Designing a minibinder around a tryptophan on a Dps protein

A tryptophan on one of the target's helices was the most distinctive feature of this site, its broad ring flanked by a methionine, an alanine and several charged side chains. The target was a DNA starvation/stationary phase protection (Dps) protein from a Chloroflexota bacterium, and the binder was a helical design of 69 residues. Nothing here was measured: every structure and every effect on binding was predicted.

Target sequence: MTADARAKVASALQKSLVHVLDLSLQAKQAHWNIYGPNFRSLHLQLDEVVNDARAYADLLAERMLALGVPAAAQAGDIARDSDLPPLPDGELRDEEVVRLMIERLSQAAAVARRAMDEVEDDLASQDILIDVVKGLEKHLWMFQAQQQR

Starting binder: VSDEARRDLDAFFRELARRSGSTDDFPELARETAEYFRRNPEALEDPEMRRAFRAGLDELMAEIYRRRR

Folding the sequences together gives this model.
């Protein structure tokens, strides 16, 4: 793989990296601030999102390093480059958390899907992004089910 | 998790797997999952049931993505 090809693939991975890290930060903040009748189950689900998003970040960053490109994941990088809308300030009603997480999971999954197309000639990077998309869509499914119950 | 609860959960995921062909089916599958949670709230609240449900969901997602590949 040429240096230009490695840089293109790493750029796609970097975009997904900042989105899953932002997702982890927002899920943790919602986990702290959620209230309402469905608090207990959503509180657990939000921490599962945090843990899984951190695992996705490790996969993405490790692949970037294997391509010879350092990961950029400080708070300033995330704030600048993530397109996820910030959470509202303060305490969050459980129904609102469900809606907010559906939106953010959908957007993070869409970023990872676009990255899959951009890296299609690098099967190792594509396999990682497929795993990330699968995990995000699993969580999206869980929140959608809780919205409809 | 009792044997009865395990069999019920396995039957639920077998039915979803039979009816799903792609990620385009997720809205319908989410509606069916919502009905399952209404009938079985312990799947959201009991630690053993949550783990069993998550394992079934992981397996179903793997099946759906395998079909797509």

The tryptophan was target Trp141. At the start, the binder surrounded it with Leu16 from helix 1, Phe26, Leu29 and Thr33 from helix 2, and Leu57, Leu60 and Met61 from helix 4. Each step made two substitutions in the binder and was compared with the best design up to then, which I call the reference.

Step 1, F26M/R31H, left the reference as by far the better predicted binder. In helix 2, Phe26 had rested against target Glu137 and Trp141, and Arg31 against target Gln148. The variant could not be placed reliably, so its contacts were unknown. Trading a rigid ring for flexible methionine may have loosened the fit, though the histidine could also have been responsible.

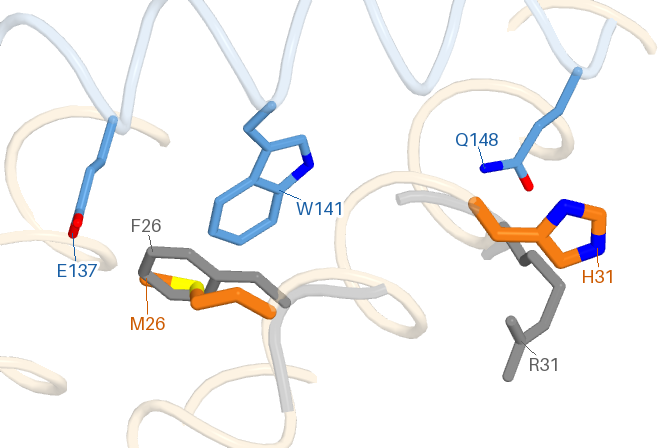
F26M/R31H laid onto the reference pose near target Glu137, Trp141 and Gln148, with old side chains gray, new ones orange and target residues blue. These views use one predicted model apiece and draw its polar contacts as dashes; some don't hold up in repeat predictions, and the text doesn't count them.

With F37Q/R38A in step 2, predicted binding went down sharply. Binder Phe37 had covered target Met142 and Ala145, while its helix 2 neighbor Arg38 hydrogen-bonded to the backbone of target Gln148 and lay along Arg149. No dependable complex emerged. Glutamine is a poor partner for a nonpolar patch, and alanine cannot replace arginine's hydrogen bond, so either could have hurt.

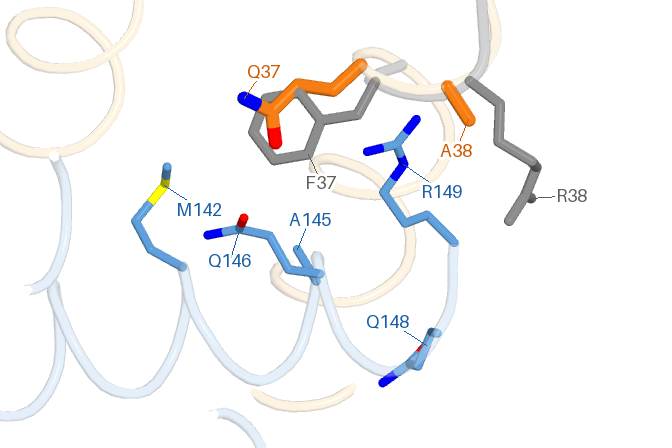
F37Q/R38A laid onto the reference pose beside target Met142, Ala145, Gln148 and Arg149.

Against the reference, step 3, R54Q/A62S, was predicted to give a better binder. In helix 4, Arg54 had formed a salt bridge with target Glu48 but also sat near the positive charge of target Lys138. Neutral Gln54 hydrogen-bonded to both, which plausibly relieved that repulsion. Binder Ser62 added a hydrogen bond to target Lys134, which alanine had only grazed. The credit could not be divided, and both substitutions entered the reference.

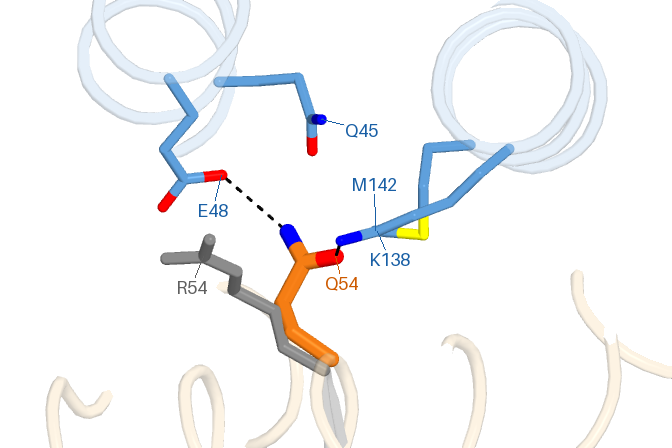
R54Q with target Gln45, Glu48, Lys138 and Met142.

Step 4, E28D/Q54Y, was computed to be detrimental to binding. Binder position 28, in helix 2, made no lasting contact with either acid. Tyr54 kept a hydrogen bond to target Glu48 and leaned on Met142, but lost the bond to Lys138, and binder Arg50 lost one to target Gln45. A compact amide seemed to suit the gap between opposite charges better than a bulky ring.

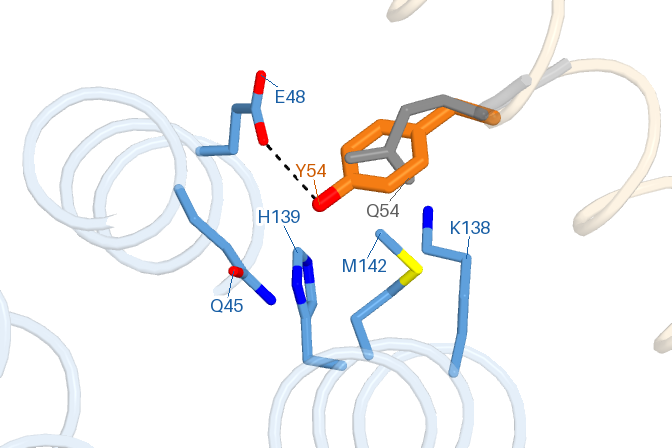
Q54Y among target Gln45, Glu48, Lys138 and Met142.

For A34V/Y65R, step 5, the model expected binding to fall steeply. Ala34 in helix 2 had sat against target Ala145, Gln148 and Arg149. Tyr65 in helix 4 had hydrogen-bonded to target Arg113 and Glu137 while lying over Val133 and Lys134. The variant's pose was uncertain, but valine may have crowded a close fit, and arginine would have brought positive charge toward target Arg113 and Lys134.

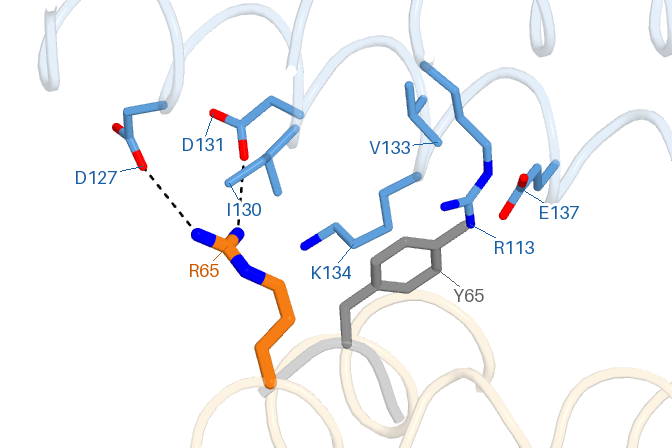
Y65R near target Arg113, Val133, Lys134 and Glu137.

After step 6, F37W/R50N, the reference remained the better predicted binder. Binder Trp37 still covered target Met142 and Ala145 and reached on to Gln146 and Arg149. In helix 4, however, Asn50 gave up everything Arg50 had done: a salt bridge to target Glu48, a hydrogen bond to Gln45 and contact with target Leu44. Binder Thr33 also stopped nestling against target Trp141. The larger ring evidently did not make up for these losses.

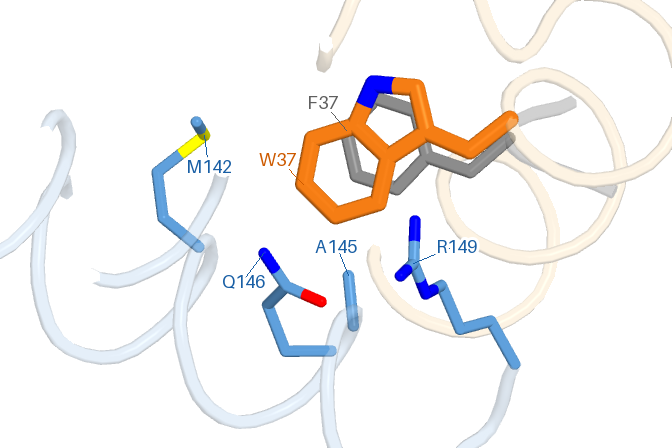
F37W with target Met142, Ala145, Gln146 and Arg149.

With L29Y/R50L in step 7, modelled binding went down. Binder Tyr29 touched target Trp141 as leucine had. Binder Leu50 preserved the contact with target Leu44 but could offer nothing polar to Gln45 or Glu48. That suggested nonpolar contact alone was insufficient at position 50, although the bulkier tyrosine may have contributed.

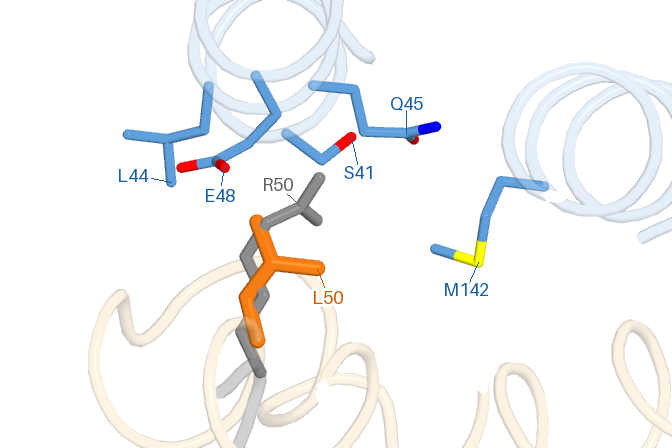
R50L facing target Leu44, Gln45 and Glu48.

Step 8, L44R/M61L, was predicted to leave a much poorer binder than the reference. The binder's own Leu44, in helix 3, had rested on target Gln146 and Arg149, whereas arginine only brushed target Ser41 and Gln146. Binder Leu61 retained target Lys134, Lys138 and Trp141 but missed Glu137, which methionine had reached. Binder Arg38 and Arg50 also lost hydrogen bonds, hinting at a wider shift in the fit.

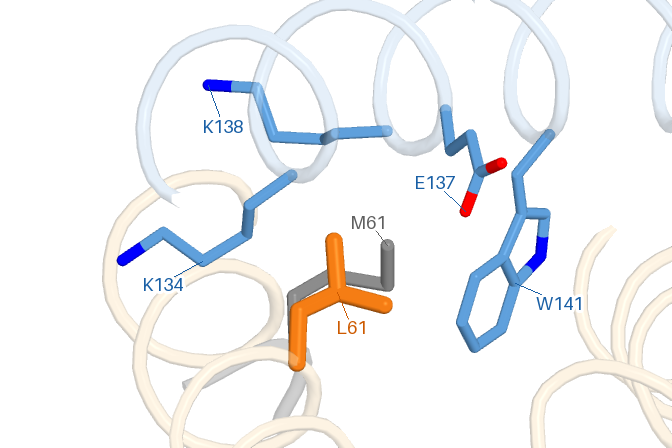
M61L with target Lys134, Glu137, Lys138 and Trp141.

For predicted binding, step 9, N40H/M49Y, was beneficial. Neither binder position, 40 in a loop or 49 in helix 4, touched the target consistently before or after, so the contacts did not explain the gain. An effect on the binder's own fold was one possibility. Both substitutions were carried forward.

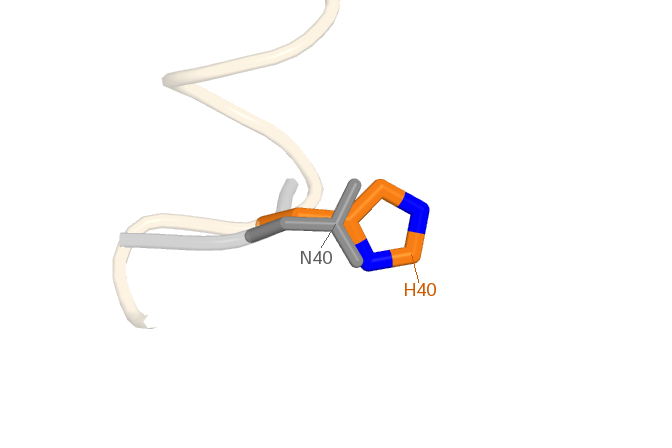
N40H, with no target residue close enough to be drawn.

For F26L/M61N in step 10, the model expected binding to fall. Binder Leu26 stayed on target Trp141 but no longer reached Glu137. Binder Asn61 hydrogen-bonded to the backbone of target Lys134, yet gave up methionine's broad contact with Lys134, Glu137, Lys138 and Trp141. A short polar group was probably poor compensation for a long nonpolar chain beside the tryptophan.

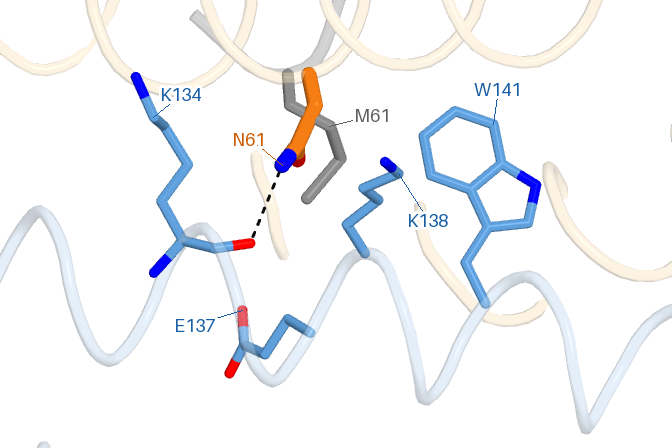
M61N beside target Lys134, Glu137, Lys138 and Trp141.

Step 11, L29I/T33R, left the reference far ahead as a predicted binder. Both helix 2 residues had touched target Trp141, and Thr33 had also hydrogen-bonded to it and contacted Ala145. The model found no trustworthy arrangement for the variant. I suspect a long, charged arginine could not fit threonine's small space, though the isoleucine was not tested alone.

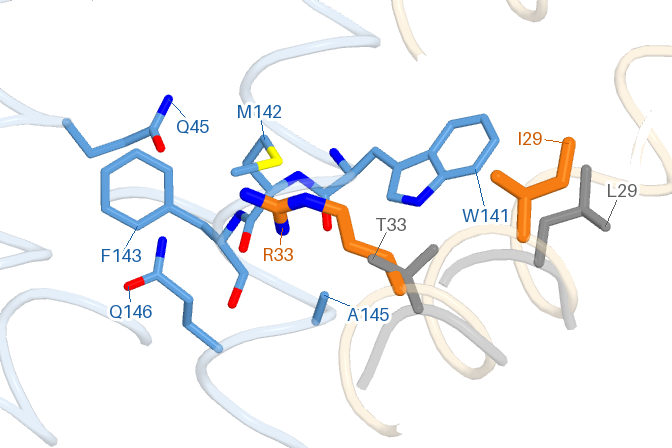
L29I/T33R laid onto the reference pose near target Trp141, Met142 and Ala145.

When R31T/R38N was applied in step 12, predicted binding dropped a long way, with no reliable pose. These two binder arginines had reached from helix 2 to target Gln148 and, in the case of Arg38, to Arg149. Shorter side chains may have failed to span that distance. Threonine and asparagine also favor helices less than arginine does, which could have weakened helix 2 itself.

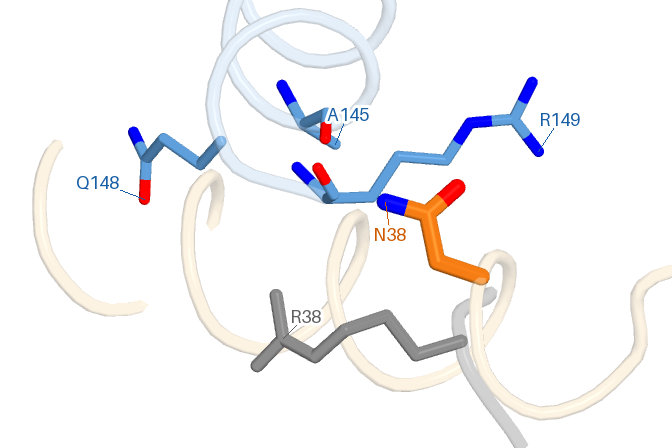
R38N laid onto the reference pose near target Ala145, Gln148 and Arg149.

Compared with the reference, step 13, R31Y/R50N, gave a poorer predicted binder. Binder Tyr31 left target Gln148 and only skimmed Arg149, and binder Ala34 and Arg38 lost contacts in the same area. As in step 6, Asn50 made no lasting contact, probably being too short to replace arginine at target Gln45 and Glu48.

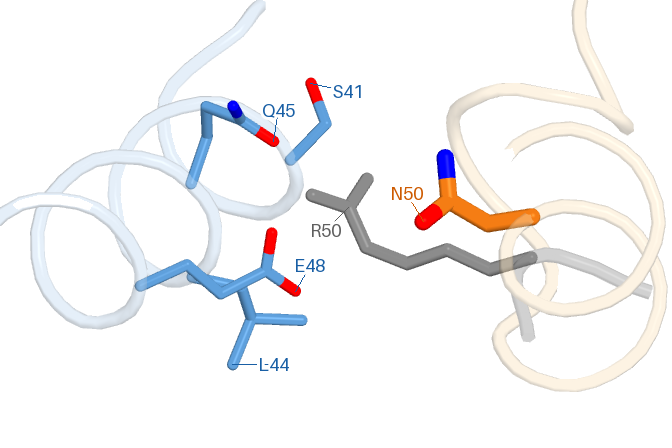
R50N with target Ser41, Leu44, Gln45 and Glu48.

Step 14, L44V/R50K, was strongly detrimental to computed binding, and the complex could not be modelled with confidence. Valine shortened the binder side chain that had met target Gln146 and Arg149. Lysine kept the charge facing target Glu48 but lacked arginine's forked head, which can engage several partners at once. Retaining the charge did not rescue this pair, but either substitution might have caused the loss.

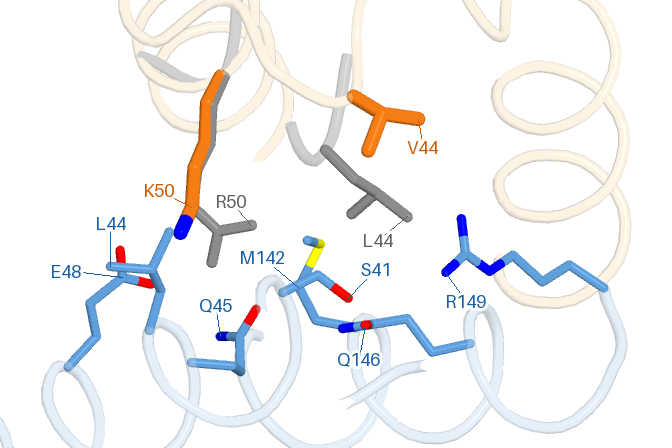
L44V/R50K laid onto the reference pose near target Gln45, Glu48, Gln146 and Arg149.

For L29A/I64V, step 15, the model expected binding to rise. Binder Ala29 still touched target Trp141, and its neighbor Ala30 now did too, while position 64 in helix 4 stayed clear of the target. Binder Phe26 lost target Glu137, and Ala34 lost Gln148 and Arg149. The smaller side chains may have let helix 2 settle closer around the tryptophan. The pair became part of the reference.

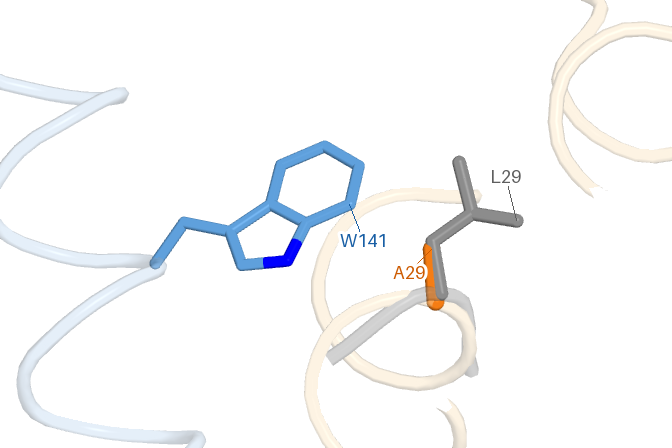
L29A next to target Trp141.

After step 16, T33I/E45D, the reference was still much the better predicted binder. Binder Ile33 contacted target Trp141 and Ala145 but had no hydroxyl for the hydrogen bond, and binder Leu16 and Ala30 came away from the tryptophan. In helix 3, Asp45 made a backbone hydrogen bond to target Arg40, which glutamate had hardly touched. Together with step 11, this suggested that position 33 needed to be small and able to hydrogen-bond.

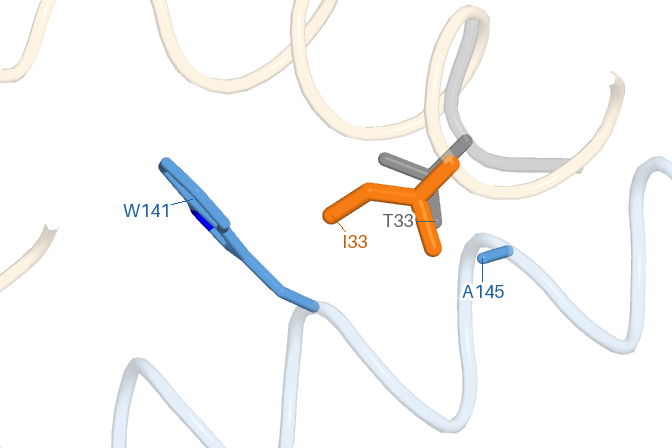
T33I with target Trp141 and Ala145.

With F37V/P41D in step 17, predicted binding went down heavily, and no convincing pose was found. Valine offered much less surface than binder Phe37 had for covering target Met142 and Ala145. Binder Pro41 had no regular target contact, but it may have helped shape the start of helix 3, so the blame could not be assigned.

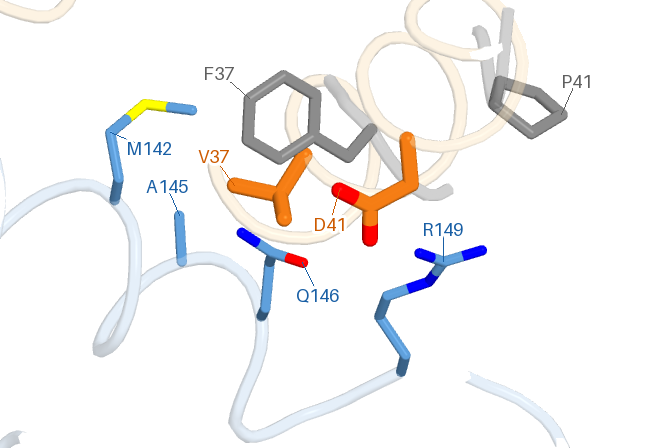
F37V/P41D laid onto the reference pose near target Met142, Ala145, Gln146 and Arg149.

Step 18, F37Q/S62V, was predicted to make a far poorer binder than the reference, again without a dependable pose. Valine removed the binder hydroxyl that had bonded to target Lys134, and glutamine replaced the ring over target Met142 and Ala145. F37Q had now fared badly with two different partners, which strengthened the case for an aromatic residue there.

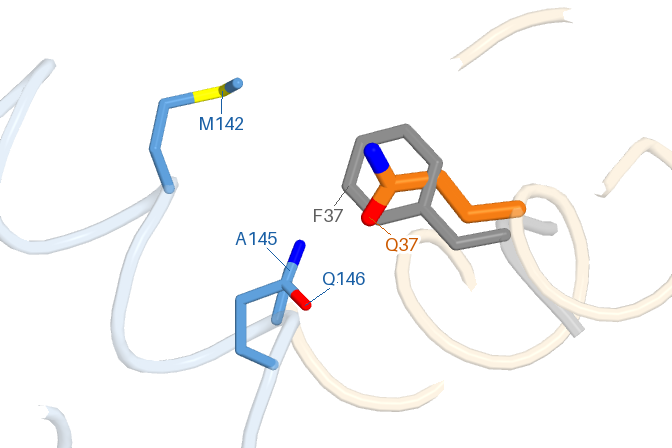
F37Q beside target Met142, Ala145 and Gln146.

In step 19, A29D/E32F was detrimental to predicted binding. Binder Asp29 still touched target Trp141, and position 32, also in helix 2, made no sustained contact either way. Binder Arg31 and Ala34 even regained contacts around target Gln148. The contacts alone therefore did not explain the decline, though a charge against the tryptophan ring or an exposed phenylalanine could have been costly.

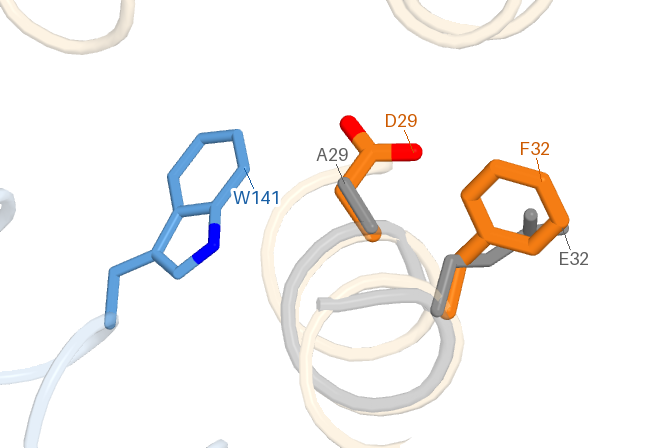
A29D/E32F with target Trp141.

The best design overall came from step 15 and carried L29A/N40H/M49Y/R54Q/A62S/I64V. It was predicted to bind far better than the starting design, with a confidently modelled interface.

Final binder: VSDEARRDLDAFFRELARRSGSTDDFPEAARETAEYFRRHPEALEDPEYRRAFQAGLDELMSEVYRRRR

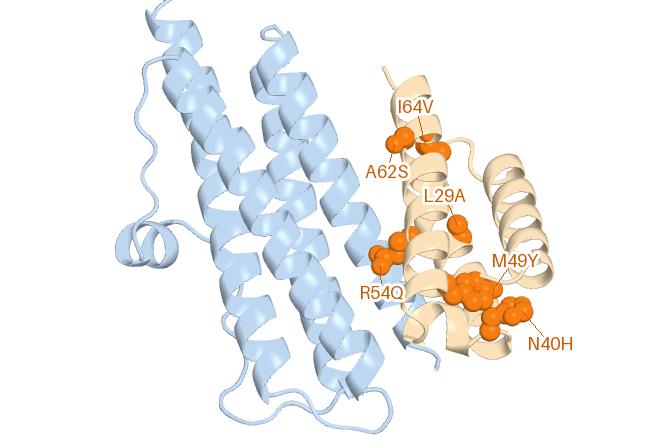
The final complex, with the target pale blue, the binder pale orange and side chains that differ from the start shown as orange spheres.

Since substitutions always came in pairs, preferences at single positions remained inferences. The predictions favored a close, mostly nonpolar enclosure of target Trp141, built from binder Leu16, Phe26, Ala29, Ala30, Leu57, Leu60 and Met61, with Thr33 supplying a hydrogen bond. Beside it, target Met142 and Ala145 were best served by binder Phe37, supported by Phe53 and little Ala34, with the binder's Leu44 against target Gln146.

Around that core, the predictions favored well-matched polar groups: binder Arg50 for target Gln45 and Glu48, neutral Gln54 between Glu48 and Lys138, Asp58 for Lys138, Ser62 for Lys134, and Tyr65 for Arg113 and Glu137. They argued against bulk or charge at binder positions 29 and 33, a small or polar residue at 37, and anything shorter at 50 or 61. Variants replacing binder Arg31 or Arg38 also did poorly, although neither held a steady contact in the final complex.